# Refining a nanobody against a virulence factor domain

The target is a virulence factor domain-containing protein from Actinomycetota, and its sequence may represent just one domain.

Target sequence: MGNRRRRKSELMIISWRDIPAQVTAESGDQREKLLLSDRFQHAIDRAATVAGLTETSAYVQEWRRHPEPLSGDLETELVALVRSLEERYDSDALESLVRNGGLAEDFADSQDTQDGPSGSGRQEKDQT

The binding site spans a set of strands, which present polar and charged side chains among hydrophobic ones, and the helices beside them. The binder is a nanobody of 120 residues.

Starting binder: QVQLQESGGGLVQPGGSLRLSCAASGLSIRLQWMSWYRQAPGKERELVATTAADDSRAQYADSVKGRFTISRDNAKNTVSLQMNSLKPEDTAVYYCNLLKREGYDFDDYWGQGTQVTVSS

Modelled complex:
């Protein structure tokens, strides 16, 4: 086992571009995973079609890993993160991602402190 | 069923080179993420290098950029790590990792590790 028991605990979101597909959780020797619901898989397929990508090296290179901190109970935090992603990516959010080839739209909000404004609503970008 | 076997570790002086190899069996490595991780005594395991399908787009930890090169040989079902300009800080057990993808489902497989010791 080496130092695996002292490994930093973390969650990992696996996404195709900006569309999540799976979350894994790892703490010491424990590893668990949950797939997001099928609507995410369908969105990834549609987004890949919009982007002109198929089962090629280009498609495979678009998978991404995003670590997140895991500080508490592994199973509890894993389920909570999945639930959060399911809620954040409702059908409108996924449709916007699909139309943009799986990429989140450009940041249209000015979150810079200079303007201090309230964020405006997101506009989906027209993308084929 | 999927098994990863690392080799090529050993003792080397600072500034030296080693080439690690990882032979996979039970699964073709084509289009799978192959990675090298390392774990030094008292430290957490860290990613060293990763490649998915195209070695020209391999990614490296900042601490090894320009010194280490990951490469795959799909015909031999192996992935290698060329380690040049080795430093004492590179001393660690090096692990091969395969991230198996079946559609949207991902599973990790790990080798047993190979020791690299860089001693002045």
């Amino acid at each position: 086992m080496g130092n695996r028991r002292r490994r930093k605990s973390e969650l990992m979101i696996i996404s195709w571009r900006d569309i999540p597909a799976q979350v894994t959780a790892e703490s010491g020797d424990q590893r668990e995973k949950l797939l997001l619901s099928d609507r995410f898989q369908h969105a990834i397929d549609r987004a890949a079609t919009v982007a002109g990508l198929t089962e090629t090296s280009a498609y495979v290179q678009e998978w991404r890993r995003h670590p997140e901190p895991l500080s508490g109970d592994l199973e509890t935090e894993l389920v909570a993160l999945v639930r959060s992603l399911e809620e954040r990516y409702d059908s409108d959010a996924l449709e916007s991602l699909v139309r943009n080839g799986g990429l989140a739209e450009d940041f249209a909000d000015s979150q810079d402190t200079q303007d201090g404004p309230s964020g405006s609503g997101r506009q989906e970008k027209d993308q084929t | 069923q999927v098994q990863l076997q690392e080799s090529g570790g050993g003792l080397v002086q600072p500034g030296g080179s080693l080439r690690l190899s990882c032979a996979a069996s039970g699964l073709s490595i084509r289009l799978q993420w192959m990675s090298w991780y390392r774990q030094a005594p008292g430290k957490e395991r860290e990613l060293v290098a990763t490649t998915a399908a195209d070695d020209s787009r391999a990614q490296y930890a900042d601490s090894v950029k320009g010194r280490f090169t990951i490469s795959r040989d799909n015909a031999k079902n192996t992935v290698s790590l060329q380690m040049n300009s080795l430093k004492p800080e590179d001393t660690a057990v090096y692990y091969c990792n395969l991230l198996k993808r079946e559609g949207y489902d991902f599973d990790d497989y790990w080798g047993q590790g190979t020791q690299v010791t860089v001693s002045s």

All structures and changes in binding described here are computed, not measured. Residues are numbered sequentially along each chain, without an antibody numbering scheme. Initially, the binder's CDR1 and CDR2 loops lie near target residues S57 to R65, while CDR3 reaches across the strands to the helix bearing Q41. Each trial modifies the parent, meaning the best design so far.

## Trial 1

The substitutions are A to V at position 52 in CDR2 and L to R at position 99 in CDR3. A52 rests against target V60 and Q61, and L99 against target R65.

Predicted affinity is severely compromised. The variant cannot be placed reliably on the target, so its contacts are unknown. Valine may crowd the helix, or arginine may repel R65. The parent is kept.

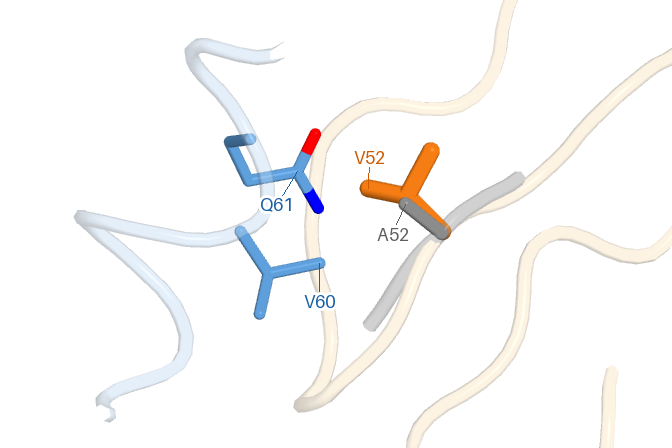
A to V at position 52, overlaid on the parent's pose near target V60 and Q61, with the old side chain gray, the new one orange and target residues blue. Only one of the repeated predictions is pictured each time, with dashes for its possible hydrogen bonds; the text follows the consensus of the predictions, so the two can differ.

## Trial 2

This trial changes W to M at position 33 in CDR1, where the tryptophan lies against target W63, R64 and R65.

The variant is predicted to bind about as favorably as the parent. M33 keeps only the W63 contact, while the binder's framework R45 leaves the like-charged target R7 and meets K8. The large ring appears dispensable, but without a clear gain the parent stays.

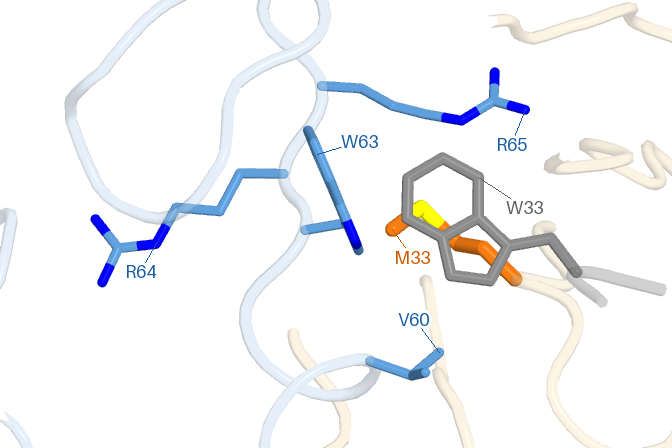
W to M at position 33, with target V60, W63, R64 and R65.

## Trial 3

Here A to S at position 52 accompanies R to Y at position 101 in CDR3. A52 contacts target V60 and Q61, and R101 lies along target W63.

Modelled binding deteriorates sharply, and no dependable pose emerges. Arginine can pair its charge and long chain with an aromatic ring in a way tyrosine may not reproduce, although the serine could also be responsible. Neither substitution is retained.

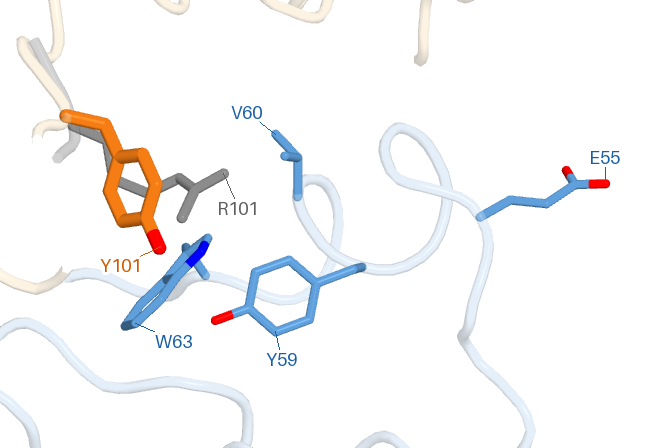
R to Y at position 101, with target E55, Y59, V60 and W63.

## Trial 4

R to Y at position 101 is now paired with Y to S at position 104. Both original CDR3 residues touch target W63. Y104 also nestles against target Q41 and I44, hydrogen bonding to D45 and the Q41 backbone.

The predicted effect is strongly unfavorable, with no trustworthy arrangement of the complex. Serine keeps a hydroxyl but probably lacks the reach and surface to replace the ring. The two effects cannot be separated, and the parent stands.

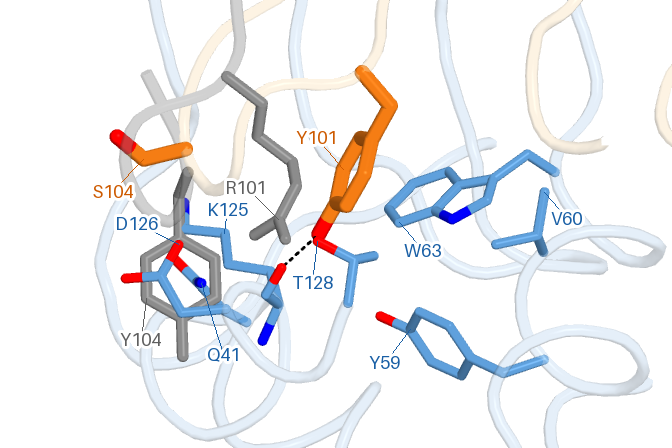
Y to S at position 104 and R to Y at position 101, with target residues including Q41, Y59, V60 and W63.

## Trial 5

The sole substitution is R to P at position 101, replacing the side chain that lies along target W63.

If it were made, binding would be expected to weaken greatly. The model finds no convincing pose, and this time the loss belongs to one position. Proline cannot reach as arginine does and restricts the backbone, so it may both remove a contact and distort CDR3. R101 stays.

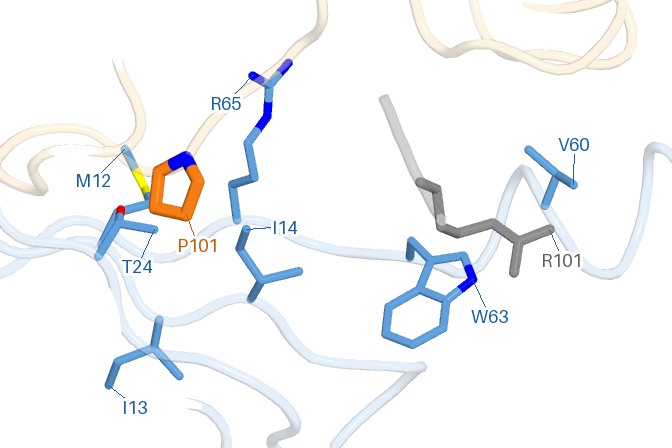
R to P at position 101, overlaid on the parent's pose near target I14, V60, W63 and R65.

## Trial 6

CDR3 receives Y to G at position 104 and D to N at position 107. Y104 engages target Q41, I44, D45 and W63, while D107 forms salt bridges with target R31 and K33.

Predicted affinity drops steeply, and the binder's placement becomes uncertain. Glycine removes the ring and asparagine removes the charge, so either could loosen the loop's hold. Both are discarded.

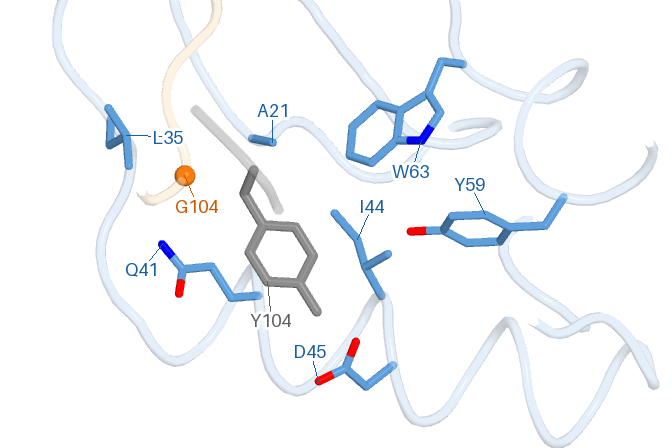
Y to G at position 104, overlaid on the parent's pose near target Q41, I44, D45 and W63.

## Trial 7

The substitutions are R to H at position 57 in CDR2 and D to T at position 108 in CDR3. R57 touches target Q61, and D108 forms a salt bridge with target R31.

This variant is predicted to bind less favorably than the parent. It adopts a different pose, with H57 only grazing target T49 and T108 brushing target T56. Neither new residue seems to replace the contact it gives up, and the parent is kept.

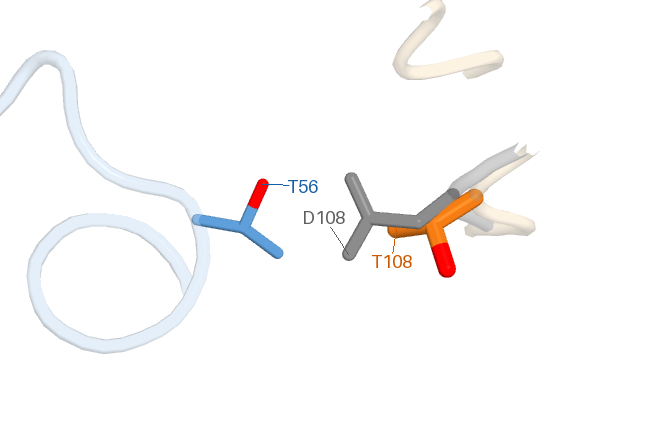
D to T at position 108 near target T56, with the parent overlaid on the new pose.

## Trial 8

This trial combines T to V at position 50 in CDR2 with L to F at position 99. Both original residues meet target R65, T50 through a hydrogen bond and L99 through packing.

Modelled binding falls far below the parent's, without a reliable pose. Valine resembles threonine in shape but has no hydroxyl, and phenylalanine may not fit leucine's space. Either could disturb the surroundings of R65, and neither is kept.

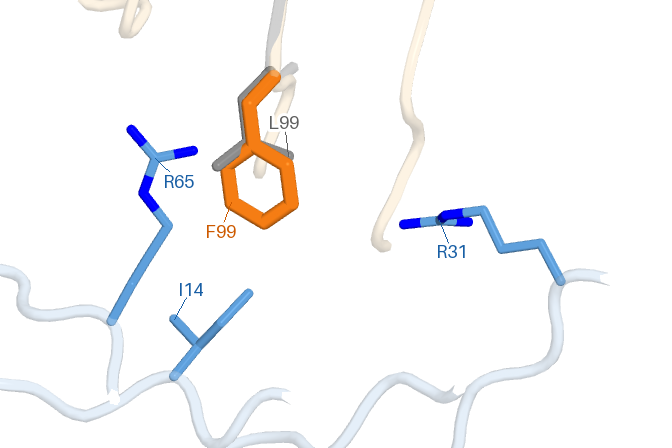
L to F at position 99, overlaid on the parent's pose near target I14, R31 and R65.

## Trial 9

Here L to I at position 99 joins Y to K at position 104. L99 contacts target R65, and Y104 sits among target Q41, I44, D45 and W63.

The pair is predicted to be highly unfavorable, leaving the pose unresolved. Lysine could in principle pair with D45, but it lacks a flat face for I44 and W63. Isoleucine's different branching may also matter. The parent remains.

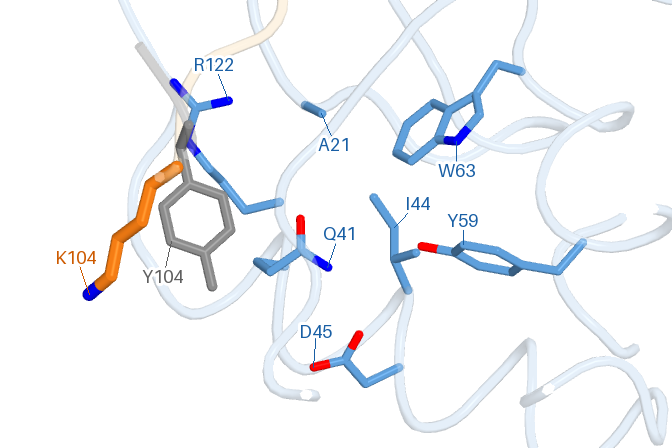
Y to K at position 104, with target residues including Q41, I44, D45 and W63.

## Trial 10

The substitution is D to W at position 105 in CDR3. The aspartate forms a salt bridge with target K33 and touches L35.

With this change, binding is expected to be badly compromised. No credible pose is found. Although tryptophan might seem a good partner for L35, it may be too bulky here, and it lacks an oxygen to accept a hydrogen bond from K33. It is not adopted.

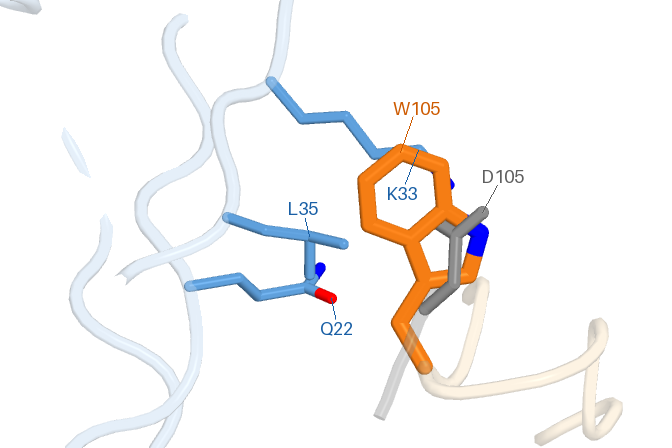
D to W at position 105, with target Q22, K33 and L35.

## Trial 11

T to V at position 50 returns, now with D to E at position 105. T50 hydrogen bonds to target R65, and D105 meets target K33 and L35.

Predicted affinity is much reduced, with no well-defined complex. Glutamate preserves the charge but may be too long. However, the valine also appeared in trial 8 and could account for both losses. The parent is unchanged.

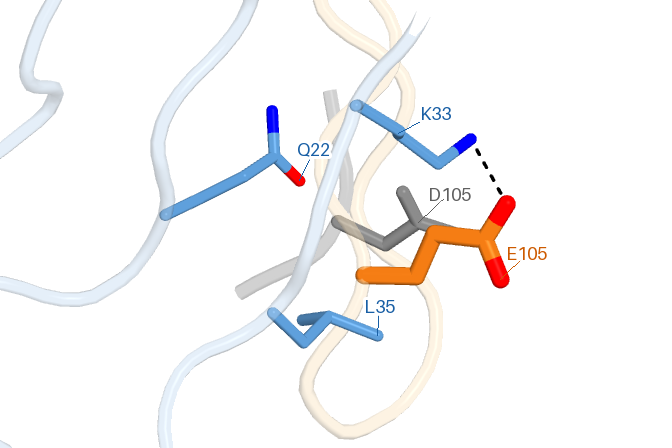
D to E at position 105, with target Q22, K33 and L35.

## Trial 12

CDR3 receives K to A at position 100 and D to W at position 108. K100 has no persistent target contact, whereas D108 lies against target R31 and forms a salt bridge with it.

The variant is predicted to bind more favorably and becomes the parent. W108 spreads over target T24, E26 and R31, hydrogen bonding to E26 and, through a backbone interaction, to R31. The pose shifts: binder D105 and W110 gain hydrogen bonds to target Q22 and E26, respectively, while binder A53 and R57 lose their hold on the helix.

Broad packing on the strands plausibly outweighs the lost salt bridge. A100 still makes no lasting contact, but it could influence the loop's shape, so the gain belongs to the pair.

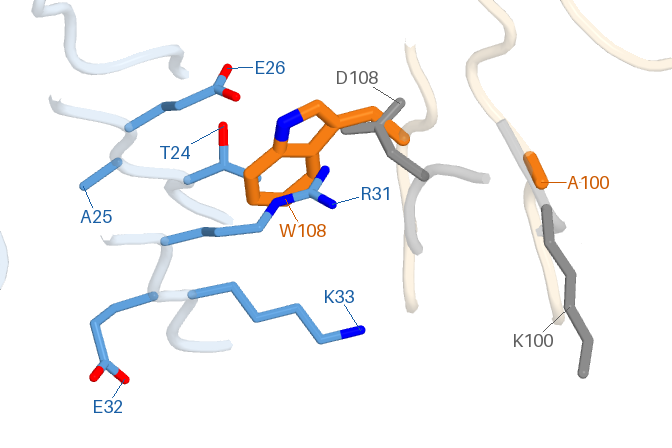
D to W at position 108 and K to A at position 100, with target residues including T24, E26, R31 and K33.

## Trial 13

The substitutions are L to H at position 31 in CDR1 and L to D at position 99. L31 now only skims target T56, S57 and V60, while L99 contacts target R65.

Modelled binding worsens greatly, and no pose can be trusted. Aspartate might be expected to attract R65, but burying a charge in place of leucine can be costly. The histidine's share is unknown, and both are dropped.

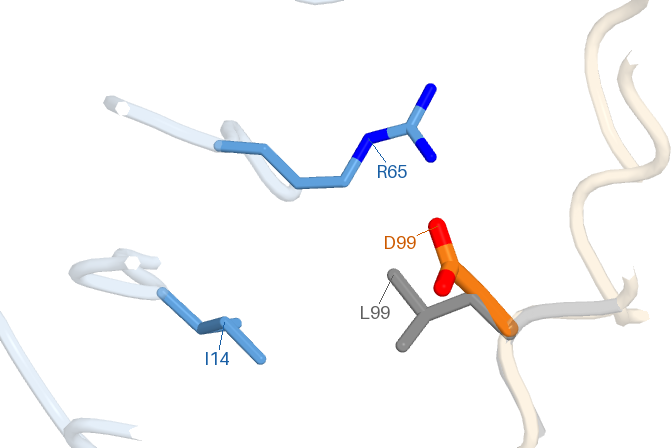
L to D at position 99, overlaid on the parent's pose near target I14 and R65.

## Trial 14

This trial changes F to E at position 106 in CDR3. F106 fits against target I14, Q22 and W63 and makes backbone hydrogen bonds with Q22 and K33.

The computed effect is strongly unfavorable, and the binder has no reliable placement. Glutamate could in principle keep the backbone bonds, so the likelier cause is exchanging a hydrophobic ring for a charge beside I14 and W63. F106 stays.

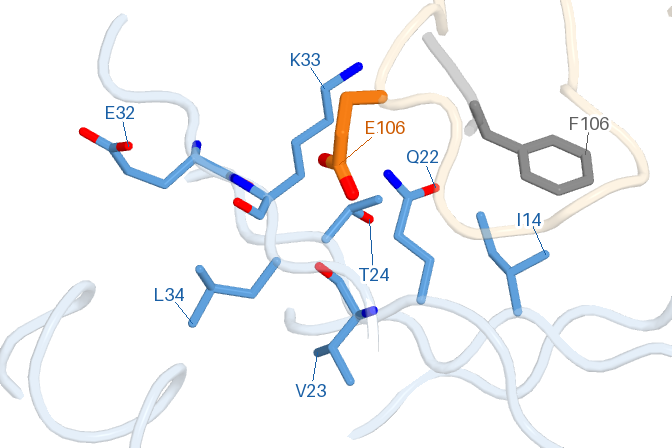
F to E at position 106, overlaid on the parent's pose near target I14, Q22 and K33.

## Trial 15

Here L to E at position 31 accompanies S to N at position 56 in CDR2. L31 lightly touches target T56, S57 and V60, and binder S56 grazes target Q61.

If both were made, the expected binding would be far weaker. No dependable pose emerges, and such faint original contacts do not explain so large a loss. A charge near V60 is one possible cause. The parent is retained.

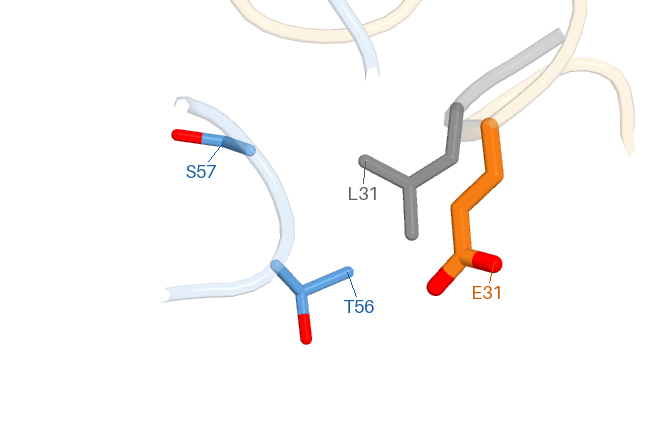
L to E at position 31, overlaid on the parent's pose near target T56 and S57.

## Trial 16

The sole substitution is D to S at position 105. In the current parent, D105 hydrogen bonds to target Q22 and forms a salt bridge with K33.

Predicted affinity improves, and this variant becomes the parent. S105 hydrogen bonds to K33 and rests against L35. Elsewhere, binder R57 regains target Q61 as D54 loses it, and framework R45 and Y95 engage target K8 and R5, respectively.

The negative charge is evidently unnecessary in the model. A compact polar side chain seems to fit best, consistent with the earlier results for tryptophan and, less conclusively, glutamate.

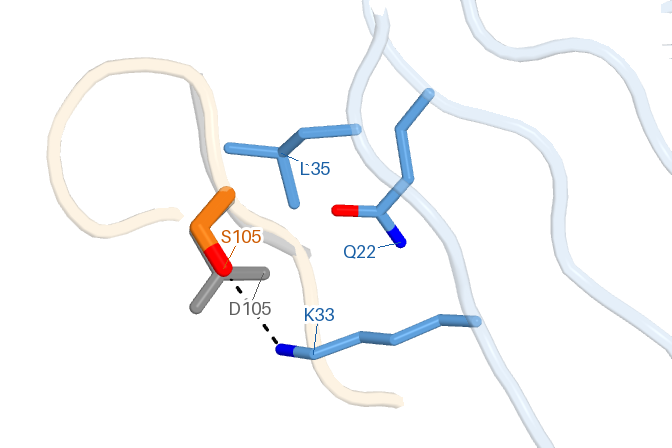
D to S at position 105, with target Q22, K33 and L35.

## Trial 17

CDR1 receives L to F at position 31 and W to I at position 33. L31 now contacts target T56 and S57. W33 lies against target Q61 and W63 and hydrogen bonds to the V60 backbone.

The variant is predicted to bind more favorably than the parent, and both substitutions are kept. F31 extends its packing to V60, while I33 retains only W63. The phenyl ring may cover the helix better, and trial 2 suggests that position 33 tolerates a smaller hydrophobic residue. Neither substitution is tested alone.

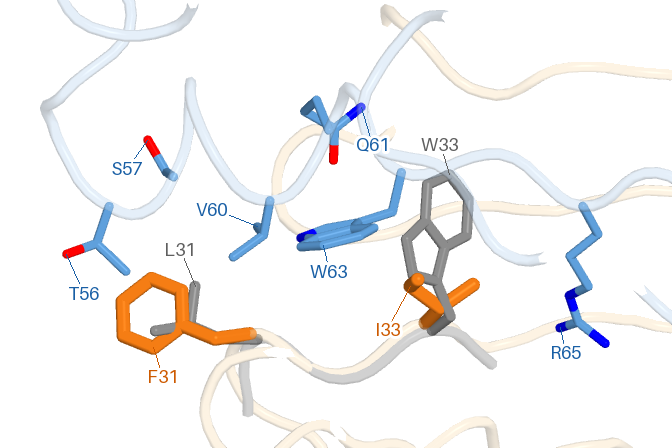
W to I at position 33 and L to F at position 31, with target T56, S57, V60, Q61, W63 and R65.

## What the target asks of a binder

The best design comes from trial 17 and differs from the start by F31, I33, A100, S105 and W108. It is predicted to bind far better, with a confidently modelled interface.

Final binder: QVQLQESGGGLVQPGGSLRLSCAASGLSIRFQIMSWYRQAPGKERELVATTAADDSRAQYADSVKGRFTISRDNAKNTVSLQMNSLKPEDTAVYYCNLLAREGYSFDWYWGQGTQVTVSS

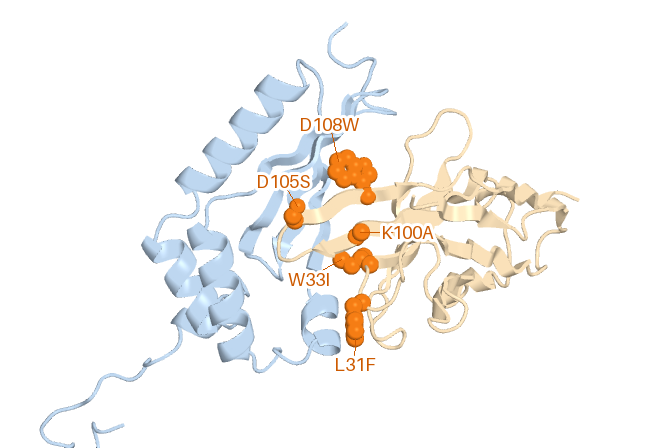
The final complex, with the target pale blue, the binder pale orange and side chains that differ from the start as orange spheres.

The predictions favor an interface led by CDR3. Single substitutions support keeping F106 against target I14 and W63, R101 along W63, and a small polar residue at 105 beside K33 and L35. Paired substitutions suggest keeping Y104 between target I44, D45 and W63, and using tryptophan at 108 to cover T24, E26 and R31. Binder D107 retains a salt bridge to K33.

Outside that stretch, the models favor hydrophobic CDR1 residues, with F31 on target V60 and I33 on W63, and leave A52 small against the helix. Target R65 is met by binder L99 and by hydrogen bonds from S35, Y37 and N97. Every variant replacing T50, A52 or L99 fares poorly in prediction, though each carries a second substitution.

The predictions argue against proline at 101, bulk at 105 and a negative charge at 106, and more tentatively against losing the ring at 104 or adding charge at 31 or 99. Although the site is rich in arginine and lysine, the favored design gives up acidic residues at 105 and 108, suggesting that close fit and hydrogen bonding matter more there than opposite charge.